Tuning an Antibody Fv Against Ornithine Aminotransferase, One Residue at a Time

The target is ornithine aminotransferase, possibly a single domain of it: MHKLSLDISQFYRSAQLGQELRHHLLKIQQQYPNYIREVQGRGLFNAVELNSKNLCPISAYDICLQLKERVLAKPTHDTIIRLTPPLSISLDELQEASKALSDVLEHDLPKMQKAKPEHVSPTSSNICDRCIE

The starting antibody Fv, heavy chain (H:) and light chain (L:), each numbered sequentially: VH: EVQLQESGPSLVKPSQTLSLTCSVTGDSVTFGSWSWIRKFPGNKLEYMGYINYSGKTDYHPSLKSRISITRDTSKNQYYLQLNSVTTEDTATYYCARRPLDYWGQGTSVTVSS VL: DIVLTQSPATLSVTPGDSVSLSCRASQSVLNNLHWYQQKSHESPRLLIKYAKYLQSGIPSRFSGSGSGTDFTLSINSVETEDFGMYFCQQSFDDPYTFGGGTKLEIK

Structure prediction before any mutation:
Amino acid sequence: MHKLSLDISQFYRSAQLGQELRHHLLKIQQQYPNYIREVQGRGLFNAVELNSKNLCPISAYDICLQLKERVLAKPTHDTIIRLTPPLSISLDELQEASKALSDVLEHDLPKMQKAKPEHVSPTSSNICDRCIE
Amino acid sequence: EVQLQESGPSLVKPSQTLSLTCSVTGDSVTFGSWSWIRKFPGNKLEYMGYINYSGKTDYHPSLKSRISITRDTSKNQYYLQLNSVTTEDTATYYCARRPLDYWGQGTSVTVSS
Amino acid sequence: DIVLTQSPATLSVTPGDSVSLSCRASQSVLNNLHWYQQKSHESPRLLIKYAKYLQSGIPSRFSGSGSGTDFTLSINSVETEDFGMYFCQQSFDDPYTFGGGTKLEIK
């Protein structure tokens, strides 16, 4: 009996859960193509590239804060959300993360944009790079 | 294929409660957000509110004191309750999935003595 | 409330014509503007979301443009099945609101 059978089982679980996560992320991109430019990843390592022009002034960091503890997500730069759940994640937890992201994009993001439209100061120091052009 | 269908009474008396059901197939009410919209005589559309995947609700401010949106995840249904109706609540009521990409057929409700 | 003003109120055309329908918002909605078609005795059908993104299953003769306060729905070569009501809707600010509609009718 080879020890490879245990490693193979963990590999198939990671691939299955990752495929489920990516399926949900692609559905979210289809629903919100103005906010999500690209979904990338393999296994449980997935990333969502945001369309920063349409999110201005909201960054990936702001979205991750709105997601709170419900989603194992980290911002990379201002435009990328990494979704790297542990191998121990349950299907229910994975679905909850997807549902939370969809809810933030649908309901919270416009409110965040309204609440954060900085009154332009006499200087342009408060203008986000991604919003120019 | 996502389908939504409204059901409930077509006639309600003033001061009573209007109760409607939306039955959903092809998707789960535990994902995304689920809305009620009404169309008044004269083609005016009003967004009434929604219930999201976690059961959180948000309502049109003018309705907040008398509207309730709830769900039953085991039946894959969500509900509208509108209390203390008047003749001005006469409308066609629609359930719809956010971002309003799938709508029910609509149910005509008349509020009359 | 954000008011959406649609113009013209009625547009009479012959099948094969190309048309544009206008929606103007009382304040910026960024790109949070959506277009619906509603025919007699039917529910609304989503055509365009977020100003310019064509909904799955909608013919490519429909397109959307604009941002901020001025938005346009375009129909290239109108077909007989396109006659009916067209509504815009904003999802930027509470309460969400709809325009008064444009009736597209046969000339």
């Amino acid at each position: 009996m080879h020890k490879l059978s245990l490693d193979i089982s963990q590999f198939y679980r990671s691939a299955q859960l990752g495929q489920e996560l990516r399926h949900h992320l692609l559905k979210i991109q289809q629903q919100y193509p103005n906010y999500i430019r690209e979904v990338q990843g393999r296994g449980l390592f997935n990333a969502v590239e945001l369309n920063s022009k349409n999110l201005c002034p909201i960054s990936a960091y702001d979205i991750c804060l709105q997601l709170k503890e419900r989603v194992l997500a980290k911002p990379t730069h201002d435009t990328i959300i990494r979704l790297t759940p542990p191998l121990s994640i349950s299907l229910d937890e994975l679905q909850e993360a997807s549902k939370a992201l969809s809810d933030v994009l649908e309901h919270d993001l416009p409110k965040m944009q309204k609440a954060k439209p900085e009154h332009v100061s006499p200087t342009s120091s408060n203008i986000c790079d991604r919003c120019i052009e | 294929e996502v389908q939504l269908q409204e059901s409930g009474p077509s006639l309600v008396k003033p001061s009573q409660t209007l109760s409607l059901t939306c039955s959903v197939t092809g998707d789960s009410v535990t994902f995304g957000s689920w809305s009620w919209i009404r169309k008044f005589p004269g083609n005016k559309l009003e967004y009434m509110g929604y219930i999201n995947y976690s059961g959180k609700t948000d309502y049109h401010p003018s309705l907040k004191s008398r509207i309730s949106i709830t769900r039953d995840t085991s039946k894959n249904q969500y509900y509208l309750q509108l209390n203390s109706v008047t003749t001005e609540d006469t409308a066609t009521y629609y359930c719809a999935r956010r971002p309003l990409d799938y709508w029910g057929q609509g149910t005509s409700v008349t509020v009359s003595s | 409330d954000i008011v959406l003003t649609q113009s013209p109120a009625t547009l009479s055309v012959t099948p094969g014509d190309s048309v544009s329908l206008s929606c103007r918002a009382s304040q910026s909605v960024l790109n949070n503007l959506h277009w619906y078609q509603q025919k007699s005795h039917e529910s609304p059908r989503l055509l365009i979301k977020y100003a310019k993104y064509l909904q799955s299953g909608i013919p490519s003769r429909f397109s959307g443009s604009g941002s901020g306060t001025d938005f346009t729905l375009s129909i290239n070569s109108v077909e007989t099945e396109d006659f009916g009501m067209y509504f815009c809707q904003q999802s930027f600010d509470d309460p969400y609101t709809f325009g008064g509609g444009t009736k597209l009718e046969i000339k």

Every structure and every outcome below is computed; no experiment has yet checked any of them.

1. Problem: What does H:Tyr50, in CDR-H2, contribute? Its side chain lies against target His107 and hydrogen-bonds to it. The edit H:Y50N puts a short, polar amide there. Solution: The variant is predicted to bind far more weakly, so the parent sequence stays. The model finds no placement it trusts, so no new contacts can be read. Asn is probably too small, and lacks the aromatic ring, to replace Tyr against the target's His107.

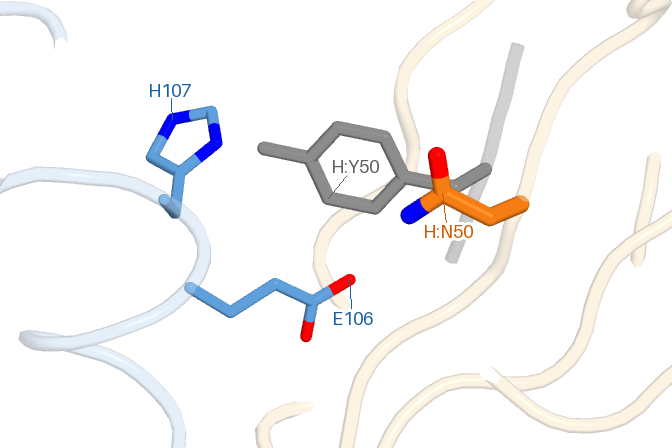
H:Y50N, with the old side chain in gray, the new one in orange, and target residues Glu106 and His107 in blue. Throughout, dashed lines are the polar contacts of just the one model drawn; the description keeps to bonds found in a majority of the models.

2. Problem: Can an idle position be put to work? H:Asp58, also in CDR-H2, has no lasting contact with the target. The edit H:D58Y offers a large aromatic side chain instead. Solution: Predicted affinity hardly moves, and the parent sequence is kept. H:Tyr58 does reach target His107, but H:Ser33 loses its hydrogen bond to that same residue and H:Tyr53 loses one to target Arg70. The new contact is probably offset by those losses.

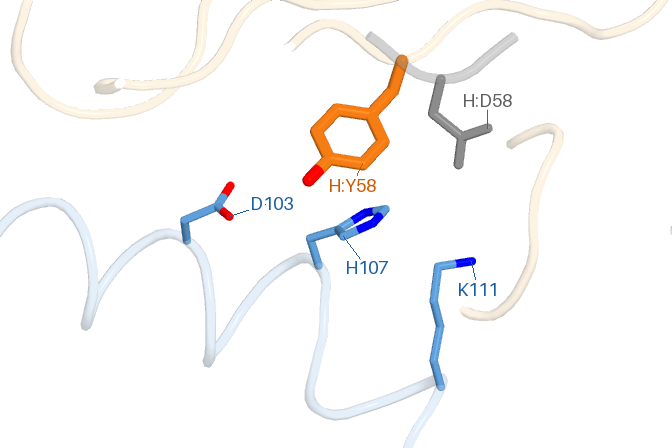
H:D58Y, with target residues Asp103, His107 and Lys111.

3. Problem: Does L:Tyr53, in CDR-L2, need its ring? It sits against target Pro33 and Asn34. The edit L:Y53I keeps a greasy side chain but removes both the aromatic ring and the hydroxyl. Solution: This edit is predicted to impair binding severely, and it is dropped. The predicted complex is too uncertain to show what Ile touches. A likely reason is that Ile cannot offer the broad, flat surface that Tyr lays against this loop.

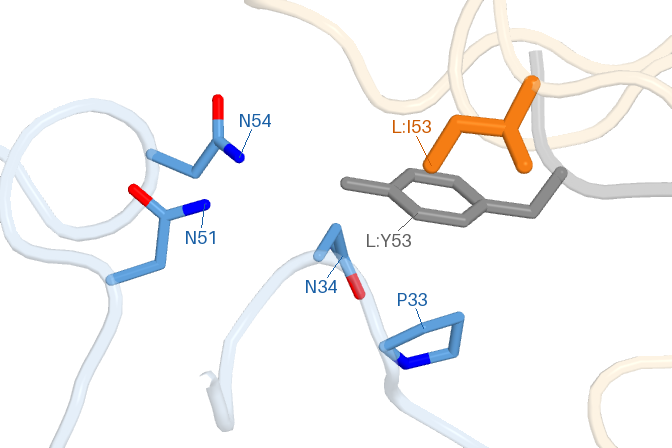
L:Y53I, with target residues Pro33, Asn34, Asn51 and Asn54.

4. Problem: Would a positive charge help near an acidic target residue? L:Tyr96, in CDR-L3, only grazes target Glu106 and His107. The edit L:Y96K brings in a long, charged side chain. Solution: Predicted affinity is essentially unchanged, and the parent sequence carries on. L:Lys96 forms no steady contact, not even with Glu106. Since the original Tyr was doing little here, there was probably little to lose.

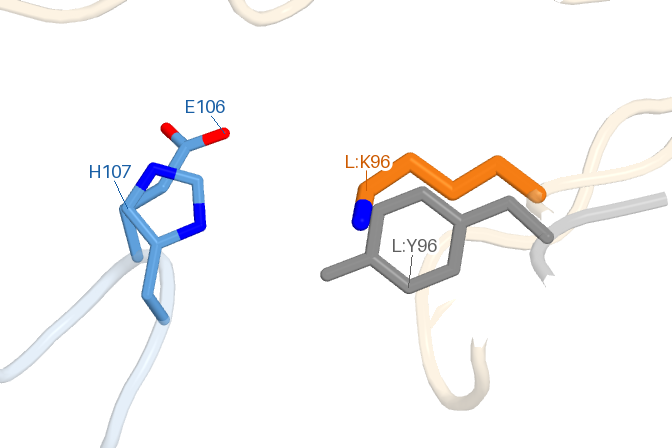
L:Y96K, with target residues Glu106 and His107.

5. Problem: What if H:Asp58 gives up its charge but keeps nearly its size? The edit H:D58N does just that, at a position with no steady target contact. Solution: The variant is predicted to bind much more weakly, and the parent sequence remains. H:Asn58 touches nothing either, but its surroundings change: H:Ser33 trades target His107 for Glu106, H:Tyr53 loses Arg70, and L:Tyr50 loses Tyr35. Lost charge alone is a poor explanation, because uncharged Tyr was tolerated here. The contacts leave the size of the drop unexplained.

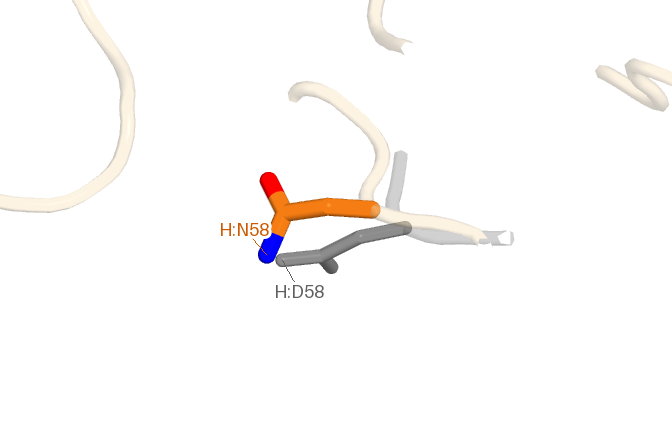
H:D58N, with the old binder laid onto the new pose; no target residue is close enough to be drawn.

6. Problem: Can a polar chain stand in for L:Tyr50 in CDR-L2? This Tyr nestles among target Tyr32, Asn34 and Tyr35. The edit L:Y50Q swaps its ring for a flexible amide. Solution: Predicted affinity decreases sharply, and the edit is not kept. The model no longer commits to a binding pose. Gln has no aromatic face to set against the two target tyrosines, which is the probable cause.

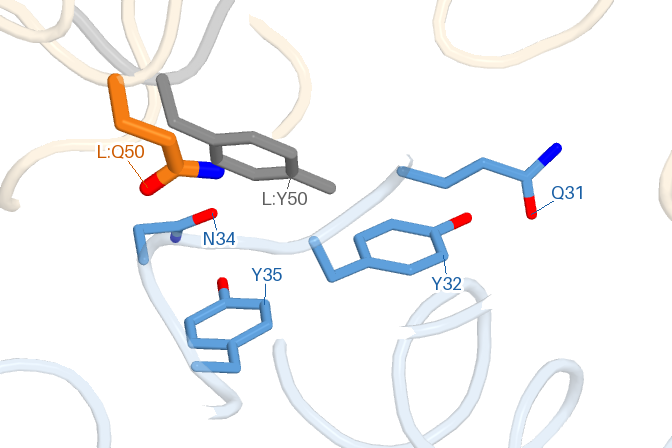
L:Y50Q, with target residues Gln31, Tyr32, Asn34 and Tyr35.

7. Problem: Is the same true of L:Phe92 in CDR-L3, which rests on target Pro110 and Lys114? The edit L:F92Q again replaces an aromatic ring with an amide. Solution: This time the prediction is close to neutral, and the parent sequence is retained. L:Gln92 stays against Pro110 and its side chain hydrogen-bonds to that residue's backbone, though contact with Lys114 goes. H:Pro99 also comes to rest on target Tyr32. The new hydrogen bond may make up for the lost ring.

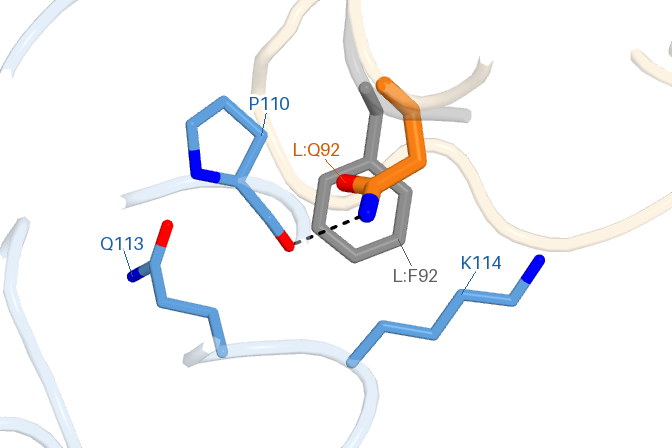
L:F92Q, with target residues Pro110, Gln113 and Lys114.

8. Problem: What happens when a flexible loop position is stiffened? H:Gly32, in CDR-H1, has no steady target contact of its own. The edit H:G32P introduces the most constrained residue beside H:Phe31. Solution: Little changes in predicted affinity, and the edit is not carried forward. H:Pro32 touches nothing, yet its neighbors lose contacts: H:Asp27 its salt bridge to target Lys27, H:Thr30 a backbone hydrogen bond to Lys99, and H:Phe31 its contact with His24. Proline's rigidity may have shifted the loop. Why those losses cost so little is not clear from the contacts.

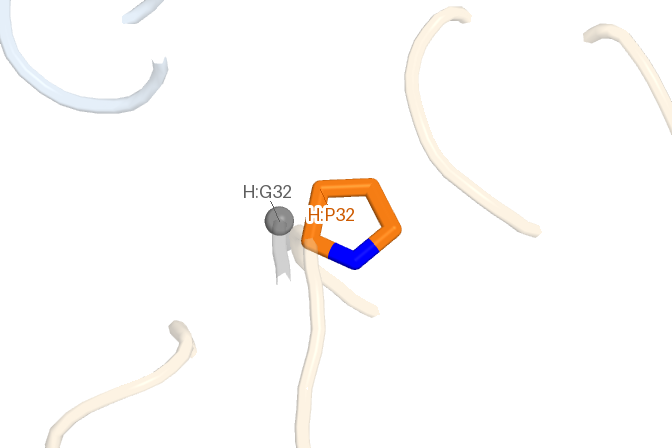
H:G32P; no target residue is close enough to be drawn.

9. Problem: If Asn is a polar test of H:Tyr50, what does a small greasy residue show? The edit H:Y50V removes the ring and the hydrogen bond to target His107 together. Solution: The variant is predicted to bind more weakly, a clear loss though milder than with Asn, and the parent sequence stands. H:Val50 has no steady contact with the target, and H:Tyr53 also loses its hydrogen bond to Arg70. Val is probably too short to reach His107 as Tyr did.

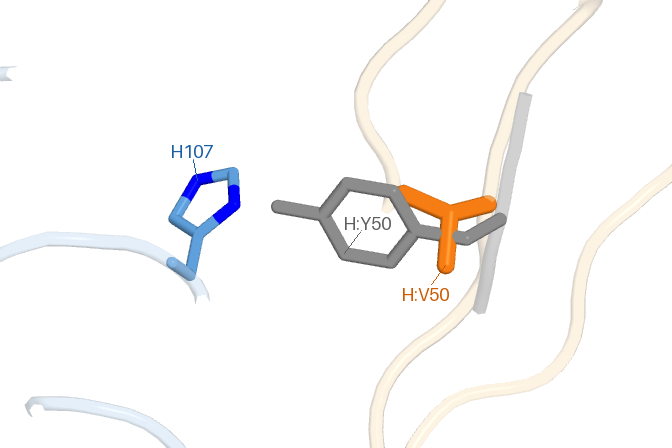
H:Y50V, with target residue His107.

10. Problem: How much does the charge on L:Asp94 matter? This CDR-L3 residue forms a salt bridge with target Lys111. The edit L:D94H replaces the acid with an imidazole ring. Solution: It is predicted to impair binding, and the parent sequence is kept. L:His94 makes no steady contact, and the whole pose shifts, with H:Ser33, H:Asn52 and H:Tyr53 exchanging partners. Losing a negative charge opposite a lysine is the likeliest reason, though the shift makes this less certain.

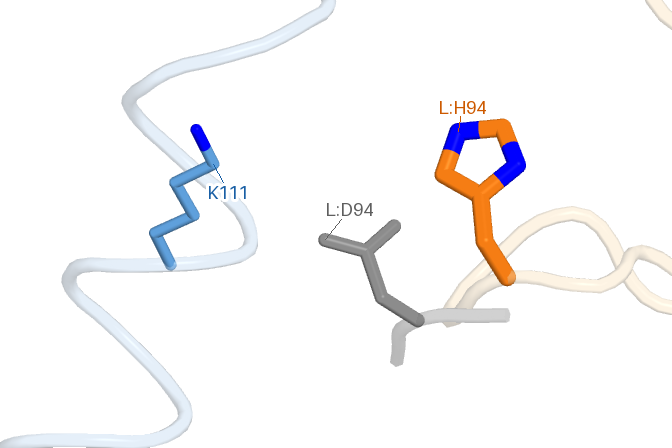
L:D94H, with target residue Lys111.

11. Problem: Could a bulkier greasy side chain do at H:50 what Val could not? The edit H:Y50I adds a little more reach, again in place of the Tyr that contacts and hydrogen-bonds to target His107. Solution: Predicted affinity falls heavily, and the edit is set aside. No trustworthy pose emerges. Asn, Val and Ile all lack both the ring and the hydroxyl, so the trials suggest that Tyr's combination matters without separating its parts.

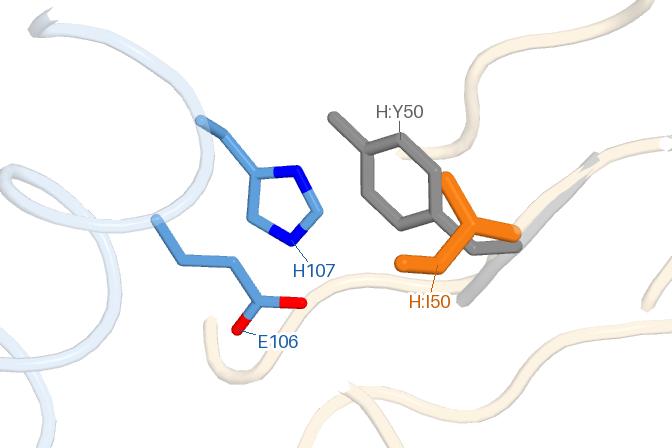
H:Y50I, laid onto the earlier design's pose, with target residues Glu106 and His107.

12. Problem: What does one extra carbon do at L:Asn31? This CDR-L1 residue hydrogen-bonds to target Asn54. The edit L:N31Q keeps the amide and lengthens the chain. Solution: The variant is predicted to improve binding, so L:N31Q joins the parent sequence. Oddly, L:Gln31 only brushes against Asn54 in this model, and the original hydrogen bond is gone. The contacts therefore do not account for the gain.

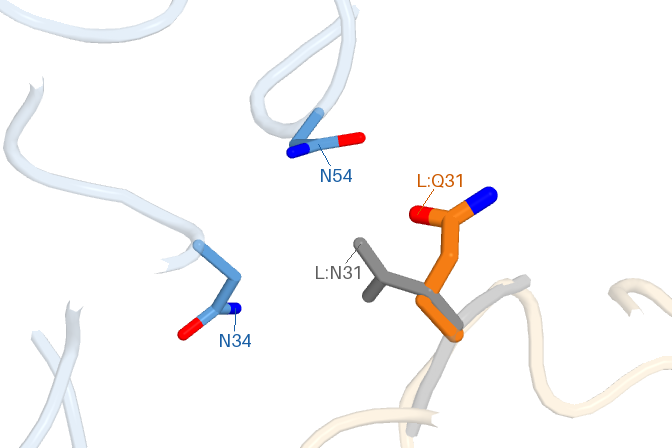
L:N31Q, with target residues Asn34 and Asn54.

13. Problem: With L:Gln31 in place, can L:Tyr53 become an acid? Tyr still covers target Pro33 and Asn34. The edit L:Y53D exchanges it for a small, charged side chain. Solution: Binding is predicted to be far weaker, and the parent sequence keeps its Tyr. Once more the model offers no dependable pose. Like Ile, Asp lacks the aromatic surface that seems to suit this loop.

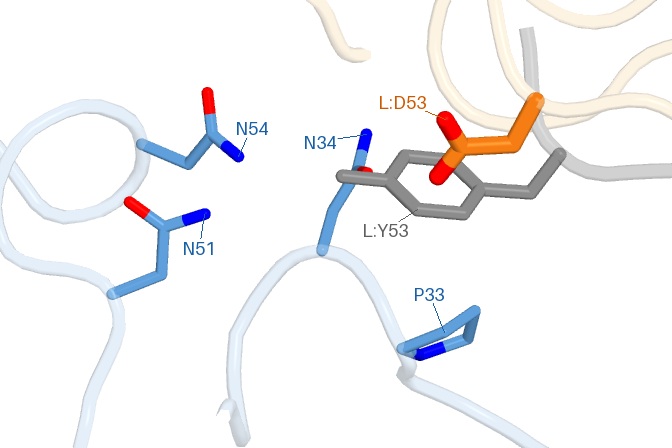
L:Y53D, with target residues Pro33, Asn34, Asn51 and Asn54.

14. Problem: Does a larger aromatic suit H:31, in CDR-H1? In the parent sequence, H:Phe31 lies against target Ser98, Lys99 and Ser102. The edit H:F31W widens the ring system. Solution: The variant is predicted to bind more tightly, and H:F31W is carried forward alongside L:N31Q. H:Trp31 now covers His24, Gln95, Ser98 and Lys99, while H:Asp27 loses its salt bridge to target Lys27. The broader aromatic surface probably outweighs that loss.

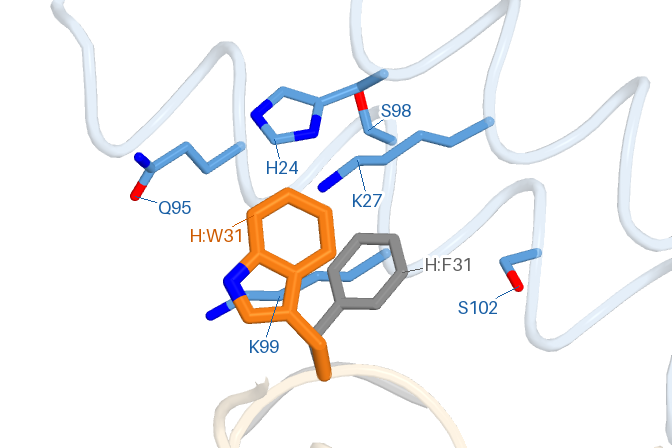
H:F31W, with target residues His24, Lys27, Gln95, Ser98, Lys99 and Ser102.

The best design carries two edits, L:N31Q and H:F31W, and its predicted affinity is far above the starting design's. The model is moderately confident in its interface, where the side chain of L:Gln31 now hydrogen-bonds to the backbone of target Asn54: VH: EVQLQESGPSLVKPSQTLSLTCSVTGDSVTWGSWSWIRKFPGNKLEYMGYINYSGKTDYHPSLKSRISITRDTSKNQYYLQLNSVTTEDTATYYCARRPLDYWGQGTSVTVSS VL: DIVLTQSPATLSVTPGDSVSLSCRASQSVLQNLHWYQQKSHESPRLLIKYAKYLQSGIPSRFSGSGSGTDFTLSINSVETEDFGMYFCQQSFDDPYTFGGGTKLEIK

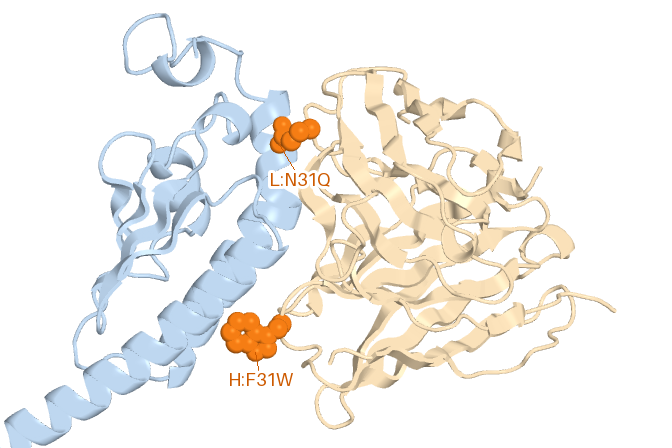
The whole final complex, with the target in pale blue, the binder in pale orange, and the side chains that differ from the start as orange spheres.

What does this target want from a binder? The predictions favor aromatic side chains at a few key positions. H:50 wants Tyr against target His107; Asn, Val and Ile all fall short. L:53 wants Tyr over Pro33 and Asn34, and neither Ile nor Asp replaces it. L:50 also appears to need its Tyr beside Tyr32 and Tyr35, though only Gln was tried. At H:31 an aromatic already works, and the larger Trp is favored over Phe.

Charge matters more selectively. An acid at L:94, facing Lys111, is favored over His, but the salt bridge from H:Asp27 to Lys27 looks dispensable, since it vanishes in one neutral variant and in one improved one. At L:31 the longer amide is preferred, for reasons still unclear. L:92 and L:96 tolerate the changes tried. H:58 accepts Tyr but not Asn, a warning that a residue without target contacts is not always free to change. Above all, avoid trading the tyrosines at H:50, L:50 and L:53 for smaller or non-aromatic side chains.